Researcher: How does a small helical binder hold a surface where long, charged arginines and lysines lie among aromatic rings? The target is an RNA 2',3'-cyclic phosphodiesterase from Nitrospirota.

Target sequence: MYLRCFIAVDIPVQIKSDIGDLIAVFKKYNADVKWAVHENLHLTLKFLGKTSEDLLPKIAELLSKVVLSYKPFCIKIYGVGVFPNRKYPRVIWVGIEDSGLLKKLQEDVENAMTSMGFKKEEREFRPHLTLGRVRSQKEMANIIHELDALQARDFGSADINSIKLMQSELRPTGAQYSCLQEIPLGRGKNER

Starting binder, 63 residues: SEEEKEKRLNKASTEIFKALDKAYEENGDEDIQYLIDAYLQGGIDTPEELYEALKKVYDELNQ

Backbone model:
């Protein structure tokens, strides 16, 4: 009856594969990091959490209205960094360059979901792809050293043609993601 | 001492982070990663600020 849902844009398979190759390189340093499964990489616009199945048609309807005014657009995927900083690294990420359209789309999705009673995210949207969580500082020096060369690493561009209503399920092998509804962007104009 | 205070804060931060990571692994709750990222993006310059940010993530998950 309840699903764990989120709203996301997809990342091209080749870019996920290239990021997977980078993760494999980092794994050789044996740092205490929980690494992402690169096939699961995606860019989350809104986390919904525990969601009644009965709401899914209304969510999809509202999202369809939101995206109708957006033409397909492009984002650039580049750079490797850490949060919060190199002195206290806890999250390793790949960056996203946005012309402003991704941010506006996220705001519209946020507002639509808030109108349905989902909790509003008050924090600034800063798109990125999480590669890993640093559990302790053991053996992190080599990864941090490589960031100098990787901060401008170009992984290419992603064409954003749709948003997806996604489900997450916990399996013995880790989280499994499935697409409940793919919602294509429209041919209209961005709202003035 | 400041060195001993920093060591205790860094240890406390590591313990919170490991608890969050364990909760993610046991529950498959993708919003844990989102919350960690959201609270850690802002200006964190000191061990106190790191601890307070991680404490906020923990507290929000238990609401």
């Amino acid at each position: 009856m309840y699903l764990r849902c989120f709203i996301a844009v997809d990342i091209p398979v080749q870019i996920k594969s290239d990021i997977g190759d980078l993760i494999a390189v980092f794994k050789k340093y044996n740092a205490d990091v929980k690494w992402a499964v690169h096939e699961n990489l995606h860019l989350t616009l809104k986390f919904l959490g525990k969601t009644s199945e009965d709401l899914l048609p209304k969510i999809a309807e509202l999202l369809s209205k939101v995206v109708l005014s957006y033409k397909p657009f492009c984002i650039k995927i580049y750079g490797v960094g850490v949060f919060p900083n190199r002195k206290y690294p806890r999250v390793i990420w790949v960056g996203i360059e946005d012309s402003g359209l991704l941010k506006k789309l996220q705001e519209d999705v946020e507002n639509a979901m808030t109108s349905m009673g989902f909790k509003k995210e008050e924090r600034e949207f800063r798109p990125h792809l999480t590669l890993g969580r640093v559990r302790s500082q053991k053996e992190m020096a080599n990864i941090i050293h490589e960031l100098d060369a990787l901060q401008a690493r170009d992984f290419g561009s992603a064409d954003i043609n749709s948003i997806k209503l996604m489900q997450s399920e916990l399996r013995p092998t880790g989280a499994q993601y499935s697409c409940l509804q793919e919602i294509p962007l429209g041919r209209g104009k961005n709202e003035r | 001492s400041e060195e001993e205070k920093e060591k205790r804060l860094n240890k406390a931060s590591t313990e919170i982070f490991k608890a969050l990571d364990k909760a993610y692994e046991e529950n498959g709750d993708e919003d844990i990663q989102y919350l960690i990222d959201a609270y850690l993006q802002g200006g964190i310059d000191t061990p106190e600020e790191l601890y307070e940010a991680l404490k906020k993530v923990y507290d929000e998950l238990n609401q």

Modeller: It has to balance charge pairing, hydrogen bonding and nonpolar packing. All structures and outcomes here are computed, not measured.

Researcher: What does E25L do in the binder's first helix?

Modeller: Predicted affinity falls sharply. Glu25 forms a salt bridge with target Lys34, which leucine cannot do, and the candidate has no reliable placement. That charge pair probably helps anchor the helix.

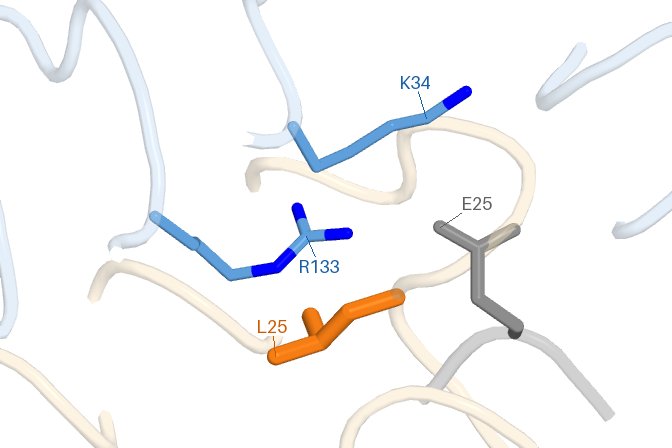
E25L beside target Lys34 and Arg133, with the old side chain gray, the new one orange and target residues blue. The close-ups each come from a single predicted structure, whose polar contacts are dashed; a bond that most other predictions lack is treated as absent in the text.

Researcher: And D29N in the following loop, with L35M in helix 2?

Modeller: Computed binding is essentially unchanged, so neither is kept. Asn29 replaces a salt bridge to target Arg4 with a hydrogen bond, perhaps an adequate substitute. Methionine at 35, like leucine, only grazes target Arg123.

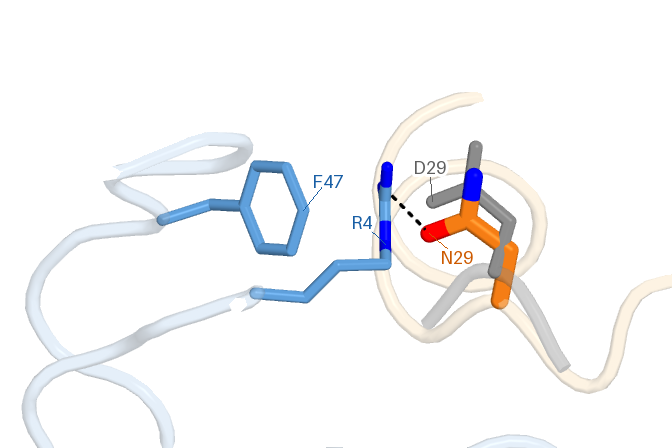
D29N with target Arg4 and Phe47.

Researcher: What about I44K, in the loop after helix 2?

Modeller: The modelled interaction gets weaker. Ile44 rests against target Pro84 while its backbone hydrogen-bonds to Asn85. With lysine the binding mode is uncertain; a charged, flexible chain may suit that nonpolar contact poorly.

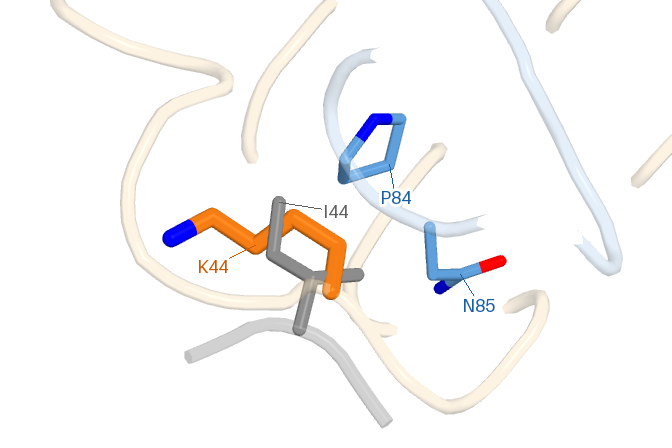
I44K with target Pro84 and Asn85.

Researcher: Suppose I44V comes with E30Q in helix 2?

Modeller: Computed binding goes down. Glu30 lies against target Phe47 and hydrogen-bonds to Tyr177. Glutamine removes its charge and valine shortens the side chain beside target Pro84, but no dependable pose emerges, and the effects cannot be separated.

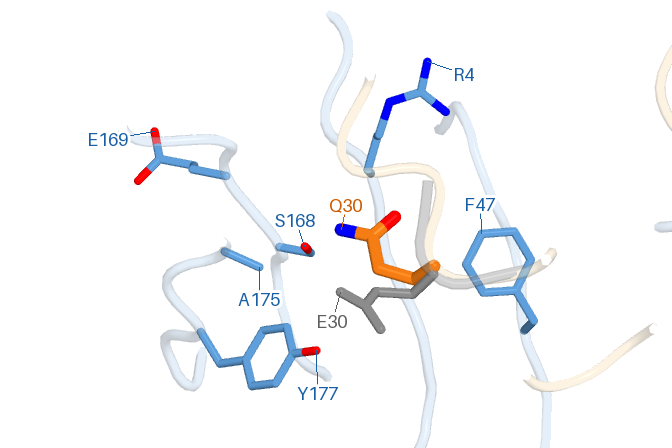
E30Q laid onto the earlier pose, with target Arg4, Phe47, Ser168, Ala175 and Tyr177.

Researcher: And I44V with T14D in helix 1?

Modeller: Predicted affinity rises, making this the working design. Thr14's hydrogen bond to target Arg90 becomes a salt bridge from Asp14, while Val44 preserves the contacts with target Pro84 and Asn85. The new charge pair is a plausible cause, though neither substitution appears alone.

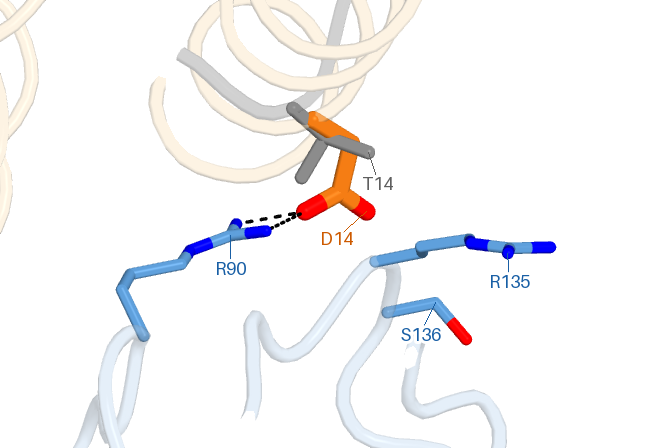
T14D with target Arg90, Arg135 and Ser136.

Researcher: How does D21Q in helix 1 fare with Y34V in helix 2?

Modeller: The modelled interaction gets much weaker, with no trustworthy pose. Asp21 pairs with target Arg133 and Arg135, and Tyr34 leans on target Phe47 and Glu121. Losing either the charge or the broad ring could be responsible.

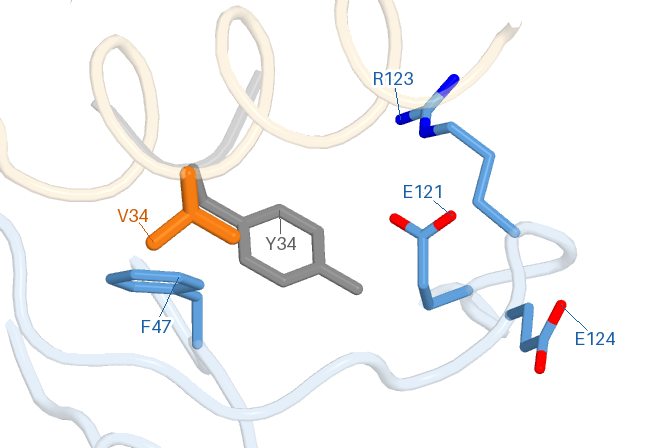
Y34V laid onto the earlier pose, with target Phe47, Glu121, Arg123 and Glu124.

Researcher: What about Y34H alone?

Modeller: Predicted affinity falls. His34 keeps target Phe47, leaves Glu121, touches Phe6 and hydrogen-bonds to His42 and Tyr177. However, the binder shifts, losing links elsewhere to target Tyr88, Leu170 and Arg133. New local bonds apparently do not compensate for that rearrangement.

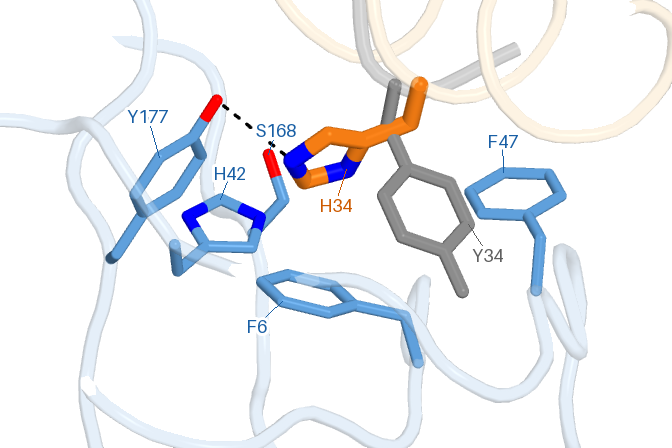
Y34H with the old binder laid onto the new pose, showing target Phe6, His42, Phe47, Ser168 and Tyr177.

Researcher: What happens with F17M and D21E, both in helix 1?

Modeller: Computed binding goes up, and both join the working design. Met17 retains target Arg90 and Arg135 but gives up phenylalanine's contacts with Arg133 and Val134. The longer Glu21 forms salt bridges to target Lys34 and Arg133, rather than Arg133 and Arg135, and binder Asp29 also reaches that lysine. Better charge pairing may explain the gain, but the credit cannot be divided.

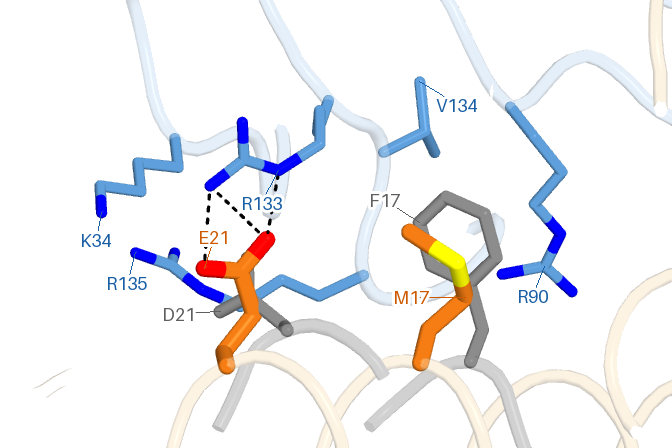
F17M and D21E with target Lys34, Arg90, Arg133, Val134 and Arg135.

Researcher: And Q41L in helix 2, with V44F?

Modeller: The modelled interaction weakens. Leu41 still lies against target Phe83 and Arg126 but lacks glutamine's hydrogen bond to the Glu124 backbone. Phe44 finds no partners beyond valine's. Binder Asp37 and Tyr39 lose packing against target His128 and Arg123, respectively, so the more hydrophobic pair may disturb the nearby fit.

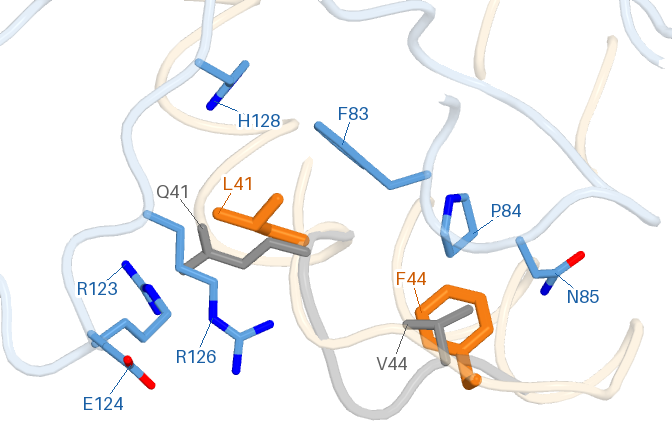
Q41L and V44F with target Phe83, Pro84, Asn85, Glu124 and Arg126.

Researcher: What do E30T and Q33D do in helix 2?

Modeller: Predicted affinity falls steeply. In the working design, Glu30 touches target Phe6 and Phe47 and hydrogen-bonds to His42 and Thr44; the shorter threonine holds no lasting contact. Asp33 turns glutamine's hydrogen bond with target Arg133 into a salt bridge but leaves Thr130. Binder Glu21 also loses both its salt bridges.

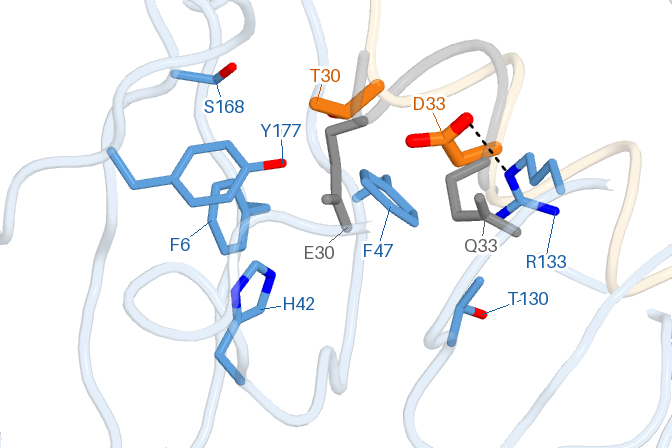
E30T and Q33D with target Phe6, His42, Phe47, Thr130, Arg133 and Tyr177.

Researcher: How about D14N, with D31P in helix 2?

Modeller: Computed binding goes down a long way. Asn14 reduces the salt bridge with target Arg90 to a hydrogen bond. Pro31 touches target Phe47 as aspartate does, but proline constrains the backbone and lacks an amide hydrogen. Either change could contribute.

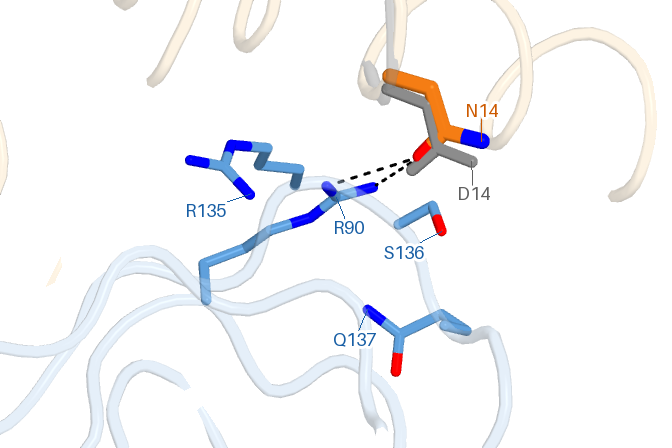
D14N with target Arg90, Arg135, Ser136 and Gln137.

Researcher: And S13W in helix 1, with I32Y in helix 2?

Modeller: The modelled interaction becomes far weaker. Ser13 just brushes target Arg90, and Ile32 sits against target Arg133. Large rings might crowd these arginines, although the candidate's placement is too uncertain to tell.

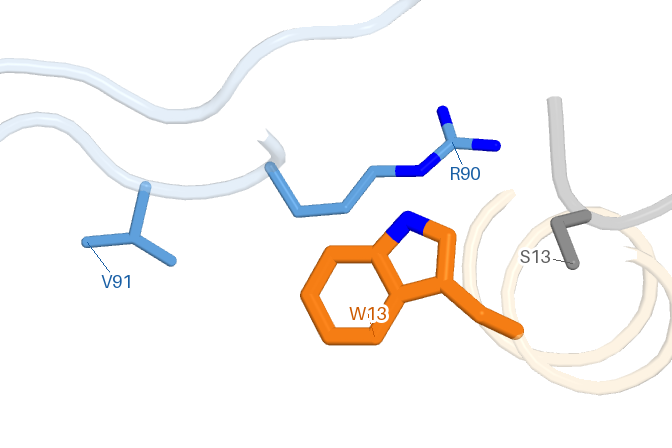
S13W with target Arg90 and Val91.

Researcher: What does Q33E do by itself?

Modeller: Predicted affinity falls. Like Asp33, Glu33 gains a salt bridge to target Arg133 and loses contact with Thr130. Meanwhile, binder Asp29 loses its bridges to target Lys34 and Arg133. An acid at 33 may compete for an arginine that already has partners.

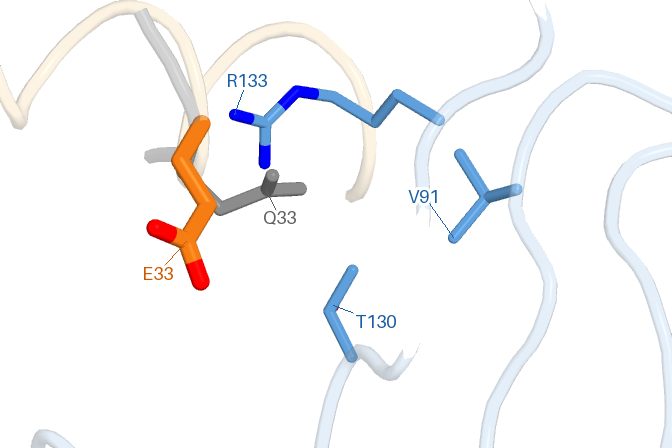
Q33E with target Val91, Thr130 and Arg133.

Researcher: What about D14H with Q41Y?

Modeller: Computed binding goes down sharply, and no convincing arrangement emerges. Histidine removes the negative charge facing target Arg90, while tyrosine adds bulk where Gln41 meets target Phe83 and Arg126. Their separate costs are unknown.

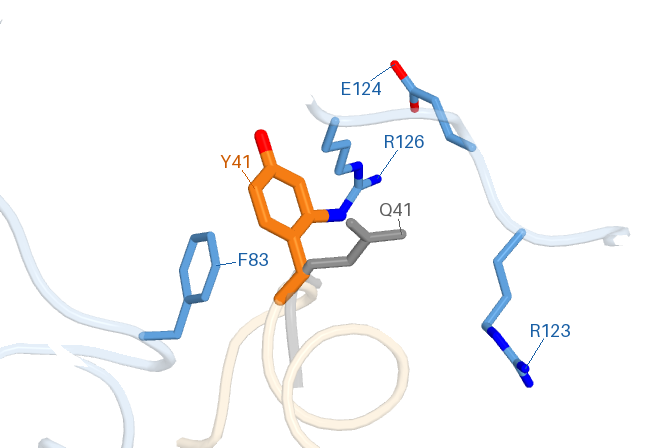
Q41Y with target Phe83, Arg123, Glu124 and Arg126.

Researcher: And Q41A?

Modeller: The modelled interaction gets stronger, so alanine is kept. It still touches target Phe83 and Arg126, despite losing the hydrogen bonds to Glu124 and Arg126. Helix 1 readjusts, with Met17 reaching target Arg133 and Lys18 reaching Arg135. The contacts do not clearly explain the gain. A small, helix-favoring residue may fit more easily, consistent with the leucine and tyrosine candidates, though both carry another substitution.

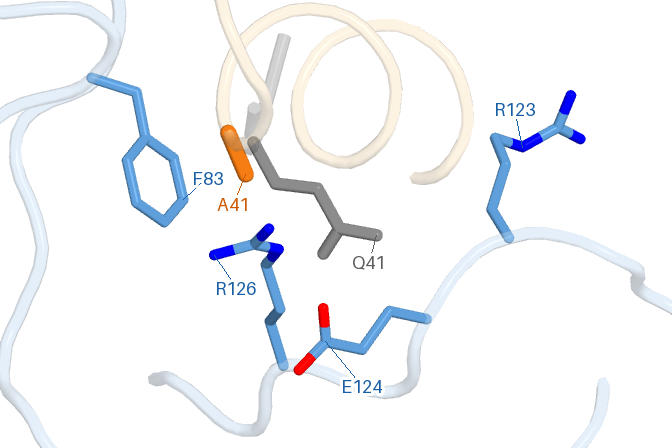
Q41A with target Phe83, Arg123, Glu124 and Arg126.

Researcher: Which design is best overall?

Modeller: The one carrying T14D, F17M, D21E, Q41A and I44V. Its predicted affinity is far above the start's, and its modelled interface is well defined.

Final sequence: SEEEKEKRLNKASDEIMKALEKAYEENGDEDIQYLIDAYLAGGVDTPEELYEALKKVYDELNQ

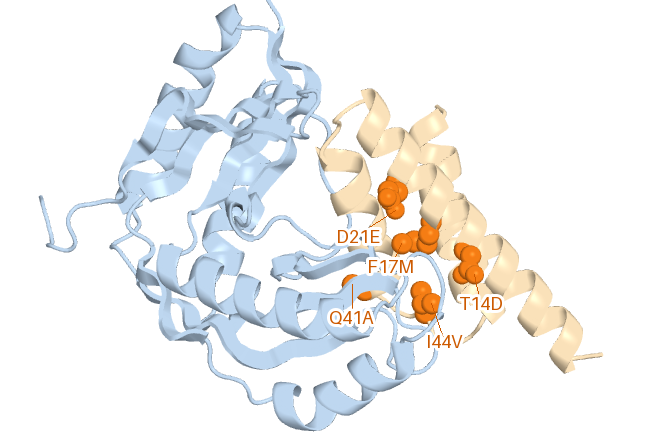
The whole final complex, with the target pale blue, the binder pale orange and side chains that differ from the start as orange spheres.

Researcher: So what does this target want from a binder?

Modeller: The predictions favor well-placed acids on helix 1: Asp14 facing target Arg90, Glu21 between target Lys34 and Arg135, and Glu25 paired with Lys34. Met17 packs beside them, against target Arg90 and Arg133.

On helix 2, they favor Glu30 and Tyr34 against target Phe47, neutral Gln33 beside target Arg133, and small Ala41 against target Phe83 and Arg126. Binder Asp37, never varied, bonds to target His128, Thr130 and Arg133. In the following loop, compact, nonpolar Val44 suits target Pro84.

They disfavor leucine at binder position 25, an acid at 33, histidine at 34 and lysine at 44. With less certainty, since the substitutions come in pairs, they also argue against removing the charge at 14, 21 or 30, proline at 31, and large rings at 13, 32, 41 or 44.